Nanobody variants against a four helix bundle protein

The target, a four helix bundle protein from unclassified Acidobacteriota: MGEEAELLKARSMKFALDVCALIKQLPYEEPGPTVRRQLAKSSTSVAFNYRAACRGRSHAEYTAKIGVVAEESDETLGWLECIEAAKLISQTKLADLLQEAKELCAIFSASYGTARRKEGGNSR

The starting binder, a nanobody of 122 residues: ELQLVESGGGLVQAGGSLTVSCAASGRSSGVQILAWSRQAPGKERELVAGIFTDGFTLYADTVKGRFTISRDNAKNTLYLQMNSLKPEDTAMYYCAADKVDLRNPAIRTLYWGQGTQVTVSG

Modelled complex:
Amino acid sequence: MGEEAELLKARSMKFALDVCALIKQLPYEEPGPTVRRQLAKSSTSVAFNYRAACRGRSHAEYTAKIGVVAEESDETLGWLECIEAAKLISQTKLADLLQEAKELCAIFSASYGTARRKEGGNSR
Amino acid sequence: ELQLVESGGGLVQAGGSLTVSCAASGRSSGVQILAWSRQAPGKERELVAGIFTDGFTLYADTVKGRFTISRDNAKNTLYLQMNSLKPEDTAMYYCAADKVDLRNPAIRTLYWGQGTQVTVSG
């Protein structure tokens, strides 16, 4: 948990900062403002809930928090895919961040699955 | 496989400066972060500094303003410039790489070097 968790905290925080910078390029008219608001919320939620998961004092606390992280990372990916499909930001500017969102979503989904299996095994 | 080899450690007086280096060789695709961590005797290993592929840097509060992480892509080498060294900076310094599998990014591997000793005497 130590060094890997610290590096992933840093990575998820950088991701949130990069999303917040990207969404400044969204158009003034709808759906720009809606997507901007939702992405700012979901991407920062990934970063801060992962920090909270790392501070958890029990496996149950960790599992609950990492579940939120997994959900918010999937929502963040979904909004970025919406930007891509609606062509609200050029592919050149979006591609790297979209790939990072896919990677983080996969990482956090796997972390949640692992945490759930360990919690389920302990309960039984 | 990715290999990391640290060098440049040694004995230095308090207030002095030292640069440690990390040579990276092997498969580097999927590396997201290169970092320096340190471990003093009897203490837990702590992250000191990190650098992302796009150049974004992070530092532990205990080293901000004194340490600088940098990368030379042509030499495939990571550096840590340490200034204003204190006895509490005495530790084994490790180079680390956080690498994801490009085909399955849920698989993360943290690679470590063997470390280089930095000793700061007062």

The site lies on the target's helices. One stretch runs from acidic E3 and E4, through nonpolar L7, L8 and A10, to basic R11 and K14 and acidic D18. Another contributes E103, A106 and I107. The nanobody meets this surface with its three binding loops, CDR1 to CDR3, and part of its framework. Numbering is sequential along each chain and follows no antibody scheme.

All structures and binding effects here are predictions, and experiments might tell a different story. Each mutant is made from, and compared with, the working design: the best so far, initially the starting binder.

Q: Binder A106 touches the target's own A106, while binder L110 rests against target E3, E4 and L7. What do the CDR3 replacements A106I and L110Y do together?

A: Predicted binding is weaker, and neither is kept. The model cannot place this mutant reliably, so its contacts are unknown. Both side chains grow and may crowd the interface, but their effects cannot be separated.

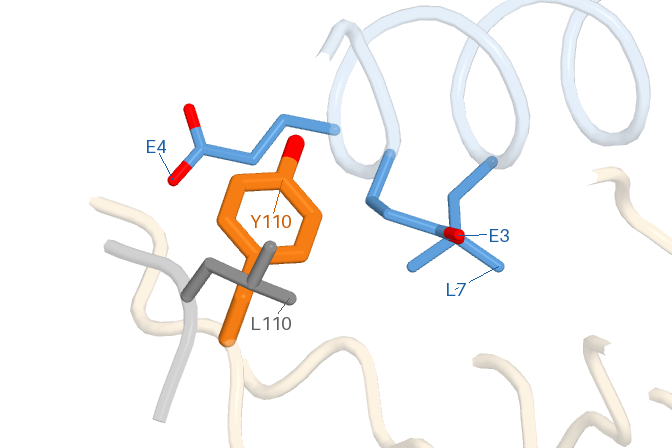
Binder L110Y beside target E3, E4 and L7, with the old side chain gray, the new one orange and target residues blue. Throughout, dashed lines are the polar contacts of just the one model drawn; a bond that most other predictions lack is treated as absent in the text.

Q: What happens with L110R alone, which puts a positive charge where the binder's leucine meets target E3, E4 and L7?

A: The mutant is far less likely to bind, by the model, and L110 stays. No dependable arrangement of the complex emerges. Arginine might seem suited to the glutamates, but leucine's nonpolar fit against target L7 probably matters more.

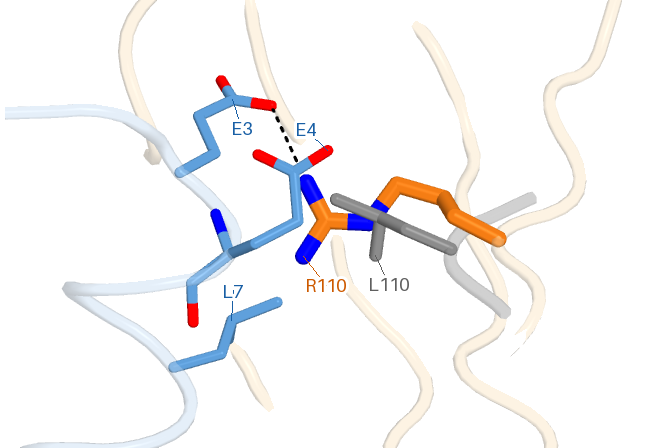
Binder L110R beside target E3, E4 and L7.

Q: Binder D54, in CDR2, forms a salt bridge with target K14 and lies near the similarly charged D18. How does D54Q fare alongside A106M, at the contact with target A106?

A: This is expected to be a much weaker binder, so it is set aside. Its position on the target is uncertain. Glutamine gives up the salt bridge, and methionine may overfill a space suited to alanine. Either could account for the loss.

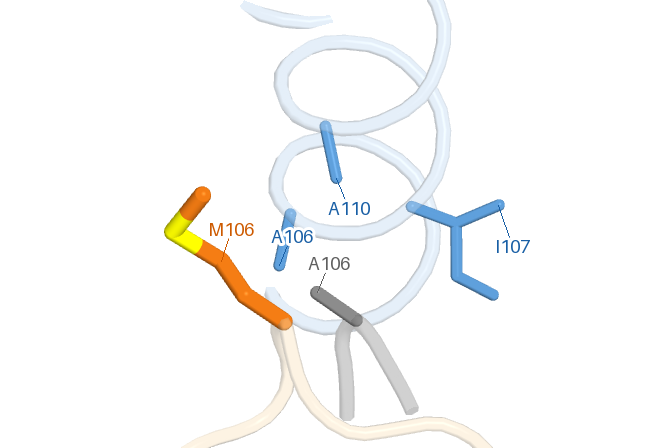
Binder A106M near target A106, I107 and A110.

Q: Also in CDR2, binder F56 lies against target K14. What follows from F56D?

A: Predicted binding is stronger, and this mutant becomes the working design. D56 still touches target K14 and now forms a salt bridge with it, which plausibly outweighs repulsion from nearby target D18. Elsewhere, binder R108 gains a hydrogen bond to the backbone of target E4.

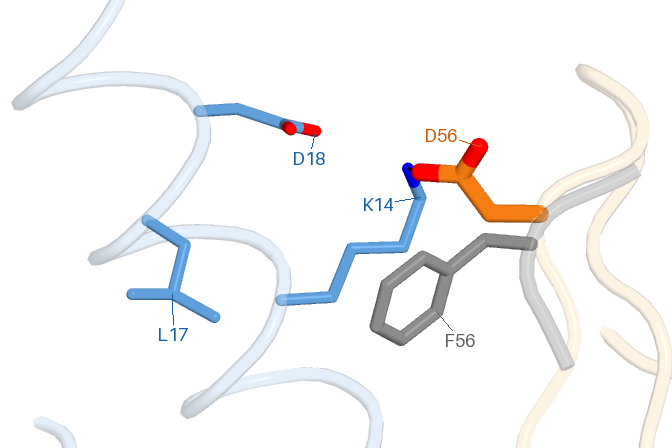
Binder F56D with target K14, L17 and D18.

Q: Binder F52, in the same loop, covers target A10, R11 and K14. What does F52E do?

A: It makes predicted binding much weaker, so F52 is retained. The model settles on no clear placement. Although glutamate complements the basic residues in charge, the ring probably supplies a broad nonpolar surface for target A10 and the hydrocarbon stems of R11 and K14.

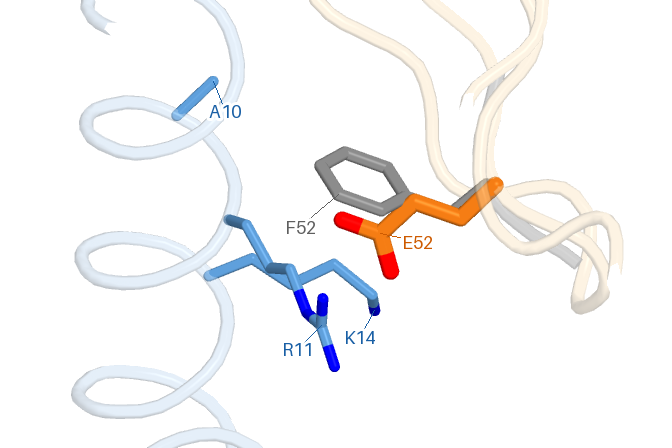
Binder F52E, overlaid on the earlier design's pose, with target A10, R11 and K14.

Q: In CDR3, binder P105 touches target E103. Binder R108 lies along target L8 and I107, near R11, and hydrogen bonds to the E4 backbone. What comes of P105Y with R108K?

A: By the model, the mutant is far less likely to bind, and it is dropped. There are no trustworthy contacts to inspect. Losing proline may loosen the loop, while lysine may not reproduce arginine's reach and hydrogen bonding.

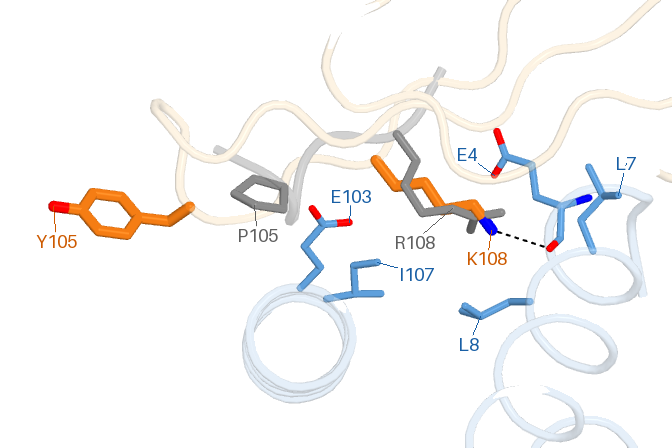
Binder R108K and P105Y among target E4, L7, L8, E103 and I107.

Q: Binder A35, in CDR1, only grazes target L7, and binder D56 pairs with target K14. What is the effect of A35D plus D56Q?

A: A much weaker binder is expected, and the working design stands. The predicted geometry is unreliable. A35D could bury a charge beside a leucine, and D56Q removes the charge that attracts target K14, but neither can be singled out.

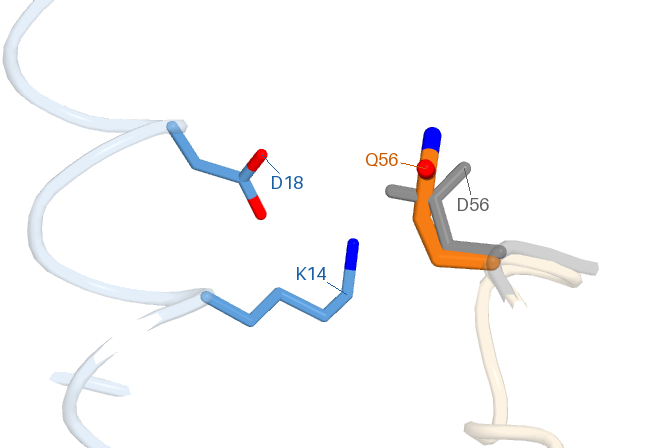
Binder D56Q, overlaid on the earlier design's pose, with target K14 and D18.

Q: Binder P105 and A106 contact target E103 and A106, respectively. How do P105K and A106V perform?

A: Predicted binding is far weaker, and both are discarded. The model finds no convincing way to seat the nanobody. Lysine could in principle pair with target E103, but a change in loop shape or valine's branched bulk may cost more.

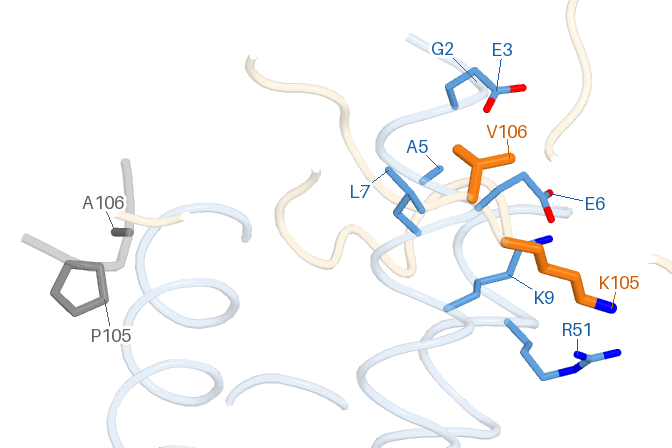
Binder P105K and A106V, overlaid on the earlier design's pose, with target residues including E3, E6, L7 and K9.

Q: Binder D98, in CDR3, sits against target L7. What does D98Y change?

A: Predicted binding is about the same, so D98 stays. Tyrosine keeps the L7 contact and hydrogen bonds to target R11. Binder Q32 trades its packing against target R11 for hydrogen bonds to R11 and E103. Binder R108 gains a salt bridge with target E4 but loses its backbone hydrogen bond there and its contact with L8. These gains and losses appear to cancel.

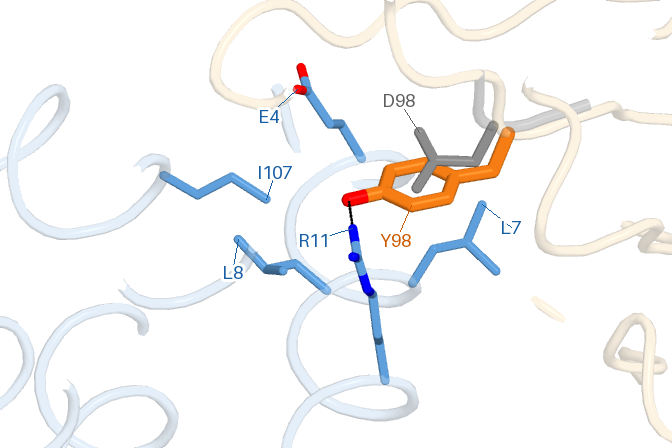
Binder D98Y with target E4, L7, L8, R11 and I107.

Q: Binder F52 spans target A10, R11 and K14, while binder R108 meets target E4, L8 and I107. What about the chemically conservative pair F52Y and R108K?

A: The model rates this mutant much less likely to bind, and it is not carried forward. Its placement is unresolved. The added hydroxyl may fit poorly, or lysine may be a poor substitute. R108K has now appeared in two mutants with large predicted losses, but never alone.

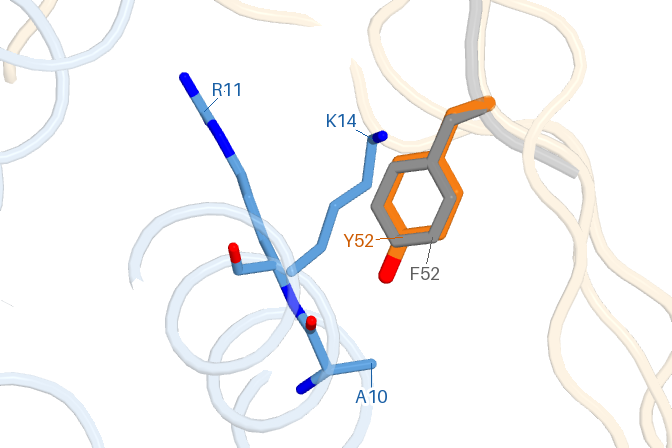
Binder F52Y, overlaid on the earlier design's pose, with target A10, R11 and K14.

Q: Binder I33, in CDR1, presses on target L7, and binder D56 bridges to target K14. How does I33L with D56N compare?

A: Although both replacements roughly preserve size, predicted binding is much weaker, and neither is adopted. No reliable complex is available to show why. Leucine branches differently and may fit target L7 less well, while asparagine cannot form the salt bridge.

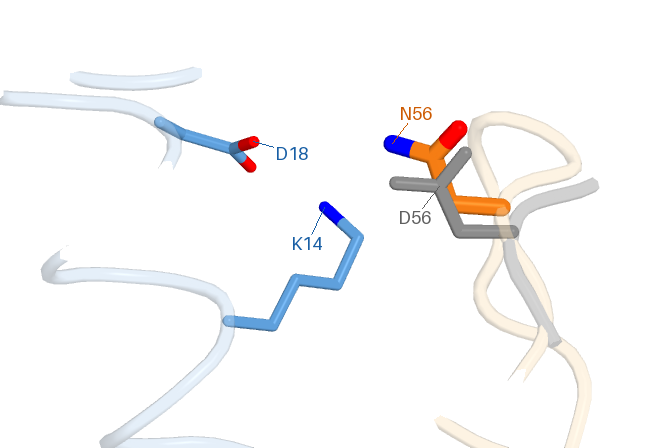
Binder D56N beside target K14 and D18.

Q: Binder Q32, in CDR1, leans on target R11, and binder D98 touches target L7. What results from Q32Y and D98I?

A: The mutant is expected to be a far weaker binder, leaving the working design unchanged. Its contacts cannot be assigned with confidence. Position 98 tolerates tyrosine, so losing that charge is an unlikely explanation by itself. Isoleucine's branching or the ring at 32 could be responsible.

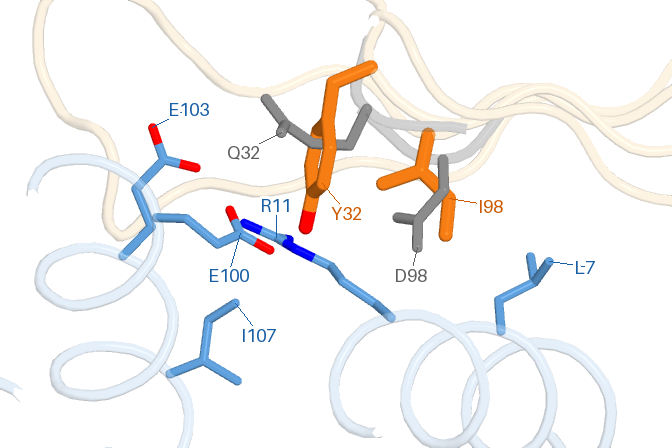
Binder Q32Y and D98I, overlaid on the earlier design's pose, with target L7, R11, E100, E103 and I107.

Q: Binder F52 faces target A10, R11 and K14, and binder L110 faces target E3, E4 and L7. What do F52D and L110F give?

A: Binding becomes far less likely, by the model, and the pair is rejected. No stable prediction of the interface emerges. F52D resembles F52E in exchanging a ring for an acid, though extra bulk at 110 may also contribute.

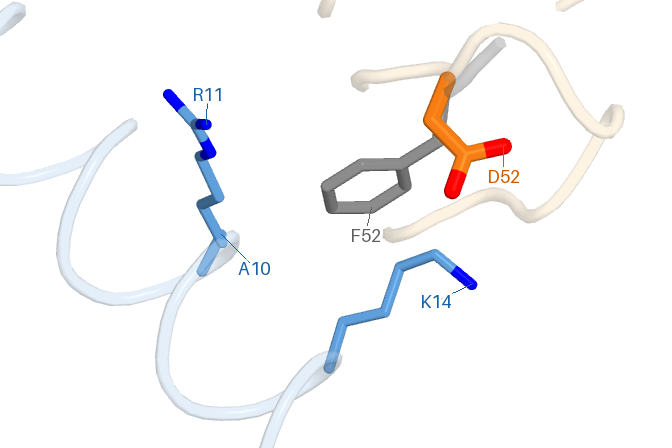
Binder F52D, overlaid on the earlier design's pose, with target A10, R11 and K14.

Q: Binder D56 attracts target K14 but sits close to target D18. What happens when D56K reverses its charge?

A: Predicted binding is weaker, and the working design keeps D56. K56 still lies against target K14 and forms a salt bridge with D18 instead. The new pairing is apparently worth less than the old, perhaps because it leaves two lysines side by side.

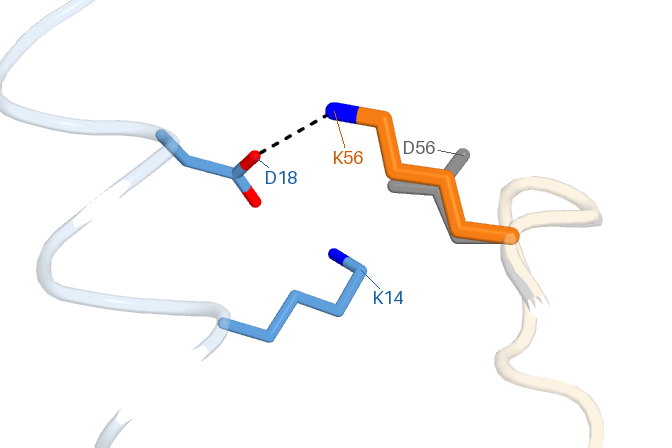
Binder D56K with target K14 and D18.

Q: Binder L58, in CDR2, only brushes target A10 in the working design. What if L58F accompanies D56K, which replaces the aspartate paired with target K14?

A: This is expected to be a much stronger binder, and both replacements enter the working design. F58 sits against target A10, K56 again touches target K14 and bridges to D18, and binder framework residue L47 gains contact with target E6. Since D56K alone weakens predicted binding, the gain points to L58F, at least alongside K56. The larger ring probably fills space that leucine leaves open above the small alanine.

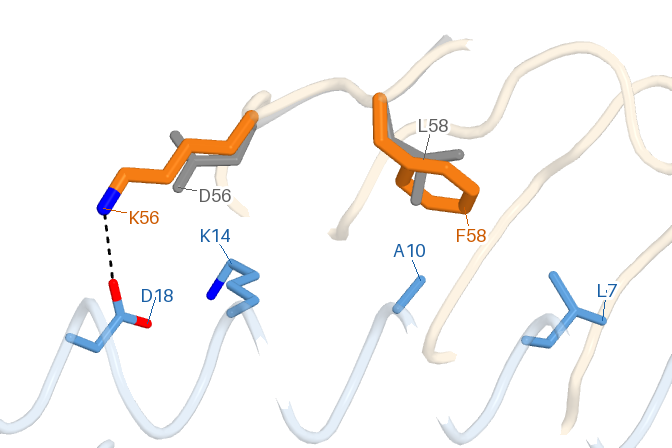
Binder D56K and L58F with target L7, A10, K14 and D18.

Q: Binder F52 still covers target A10, R11 and K14, and binder D54 still pairs with K14. How do F52D and D54I fare in this setting?

A: Predicted binding is much weaker, so neither is taken up. The model is unsure where the mutant sits. Losing the ring, the salt bridge or both plausibly undoes the fit of CDR2 around target K14.

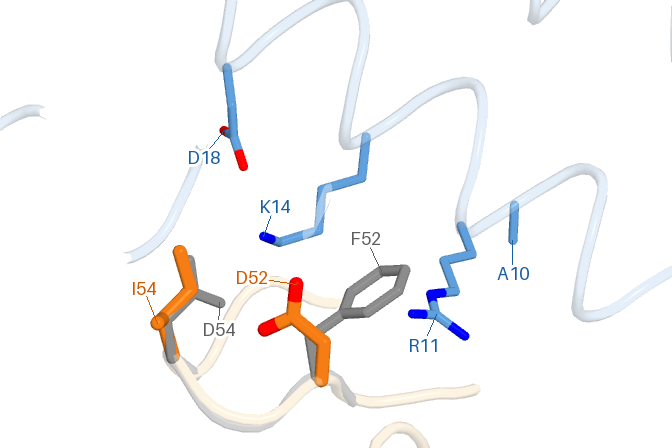
Binder F52D and D54I, overlaid on the earlier design's pose, with target A10, R11, K14 and D18.

Q: Binder Q32 rests against target R11. What is the effect of Q32R?

A: The mutant is more likely to bind, by the model, and becomes the working design. R32 keeps the contact with target R11 and reaches target E103 to form a salt bridge. That attraction seems to outweigh the cost of bringing two arginines together.

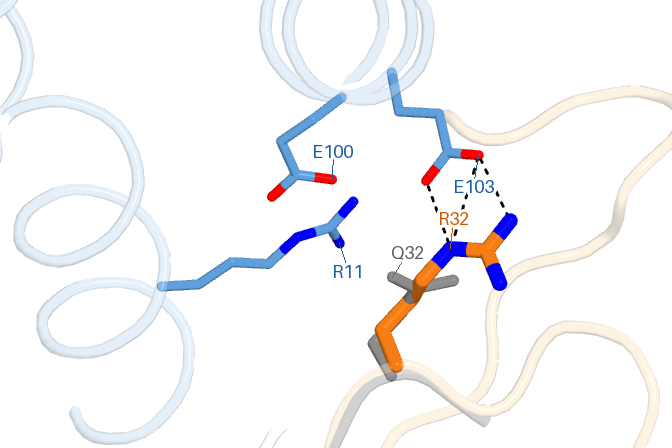
Binder Q32R with target R11, E100 and E103.

The best design overall carries Q32R, F56K and L58F relative to the start. Its predicted binding is far stronger than the starting binder's, and its interface is modelled with confidence.

Its sequence: ELQLVESGGGLVQAGGSLTVSCAASGRSSGVRILAWSRQAPGKERELVAGIFTDGKTFYADTVKGRFTISRDNAKNTLYLQMNSLKPEDTAMYYCAADKVDLRNPAIRTLYWGQGTQVTVSG

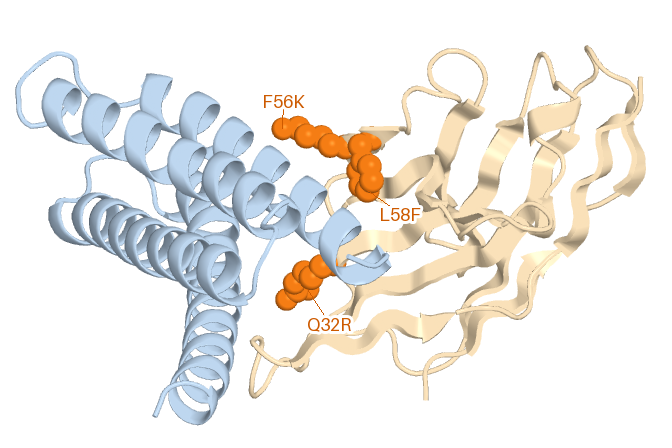
The whole final complex, with the target pale blue, the binder pale orange and side chains that differ from the start as orange spheres.

For this target, the predictions favor a nonpolar center over target L7 and A10, bordered by salt bridges. In the binder, that means phenylalanine at 52 and 58 around target A10, with I33 and L110 against target L7. The favored design also keeps R108 across target E4, L8 and I107, and compact P105 and A106 in CDR3, though the evidence for these and for I33 comes only from paired replacements. Binder framework residues S37, R45, L47 and W112 meet target E3 and remain untested.

Among charged positions, the predictions favor binder R32 facing target E103 and retain binder D54 facing target K14. Binder position 56 can pair with target K14 as aspartate or with target D18 as lysine. Aspartate does better in the direct comparison, and its combination with F58 is untried.

The predictions argue most directly against an acid at binder 52 and arginine at binder 110, even with opposite charges nearby on the target. Paired replacements also suggest caution about enlarging binder 106 or 110, or removing the charge at 54. New charges appear most useful where they add a salt bridge and leave the nonpolar center intact.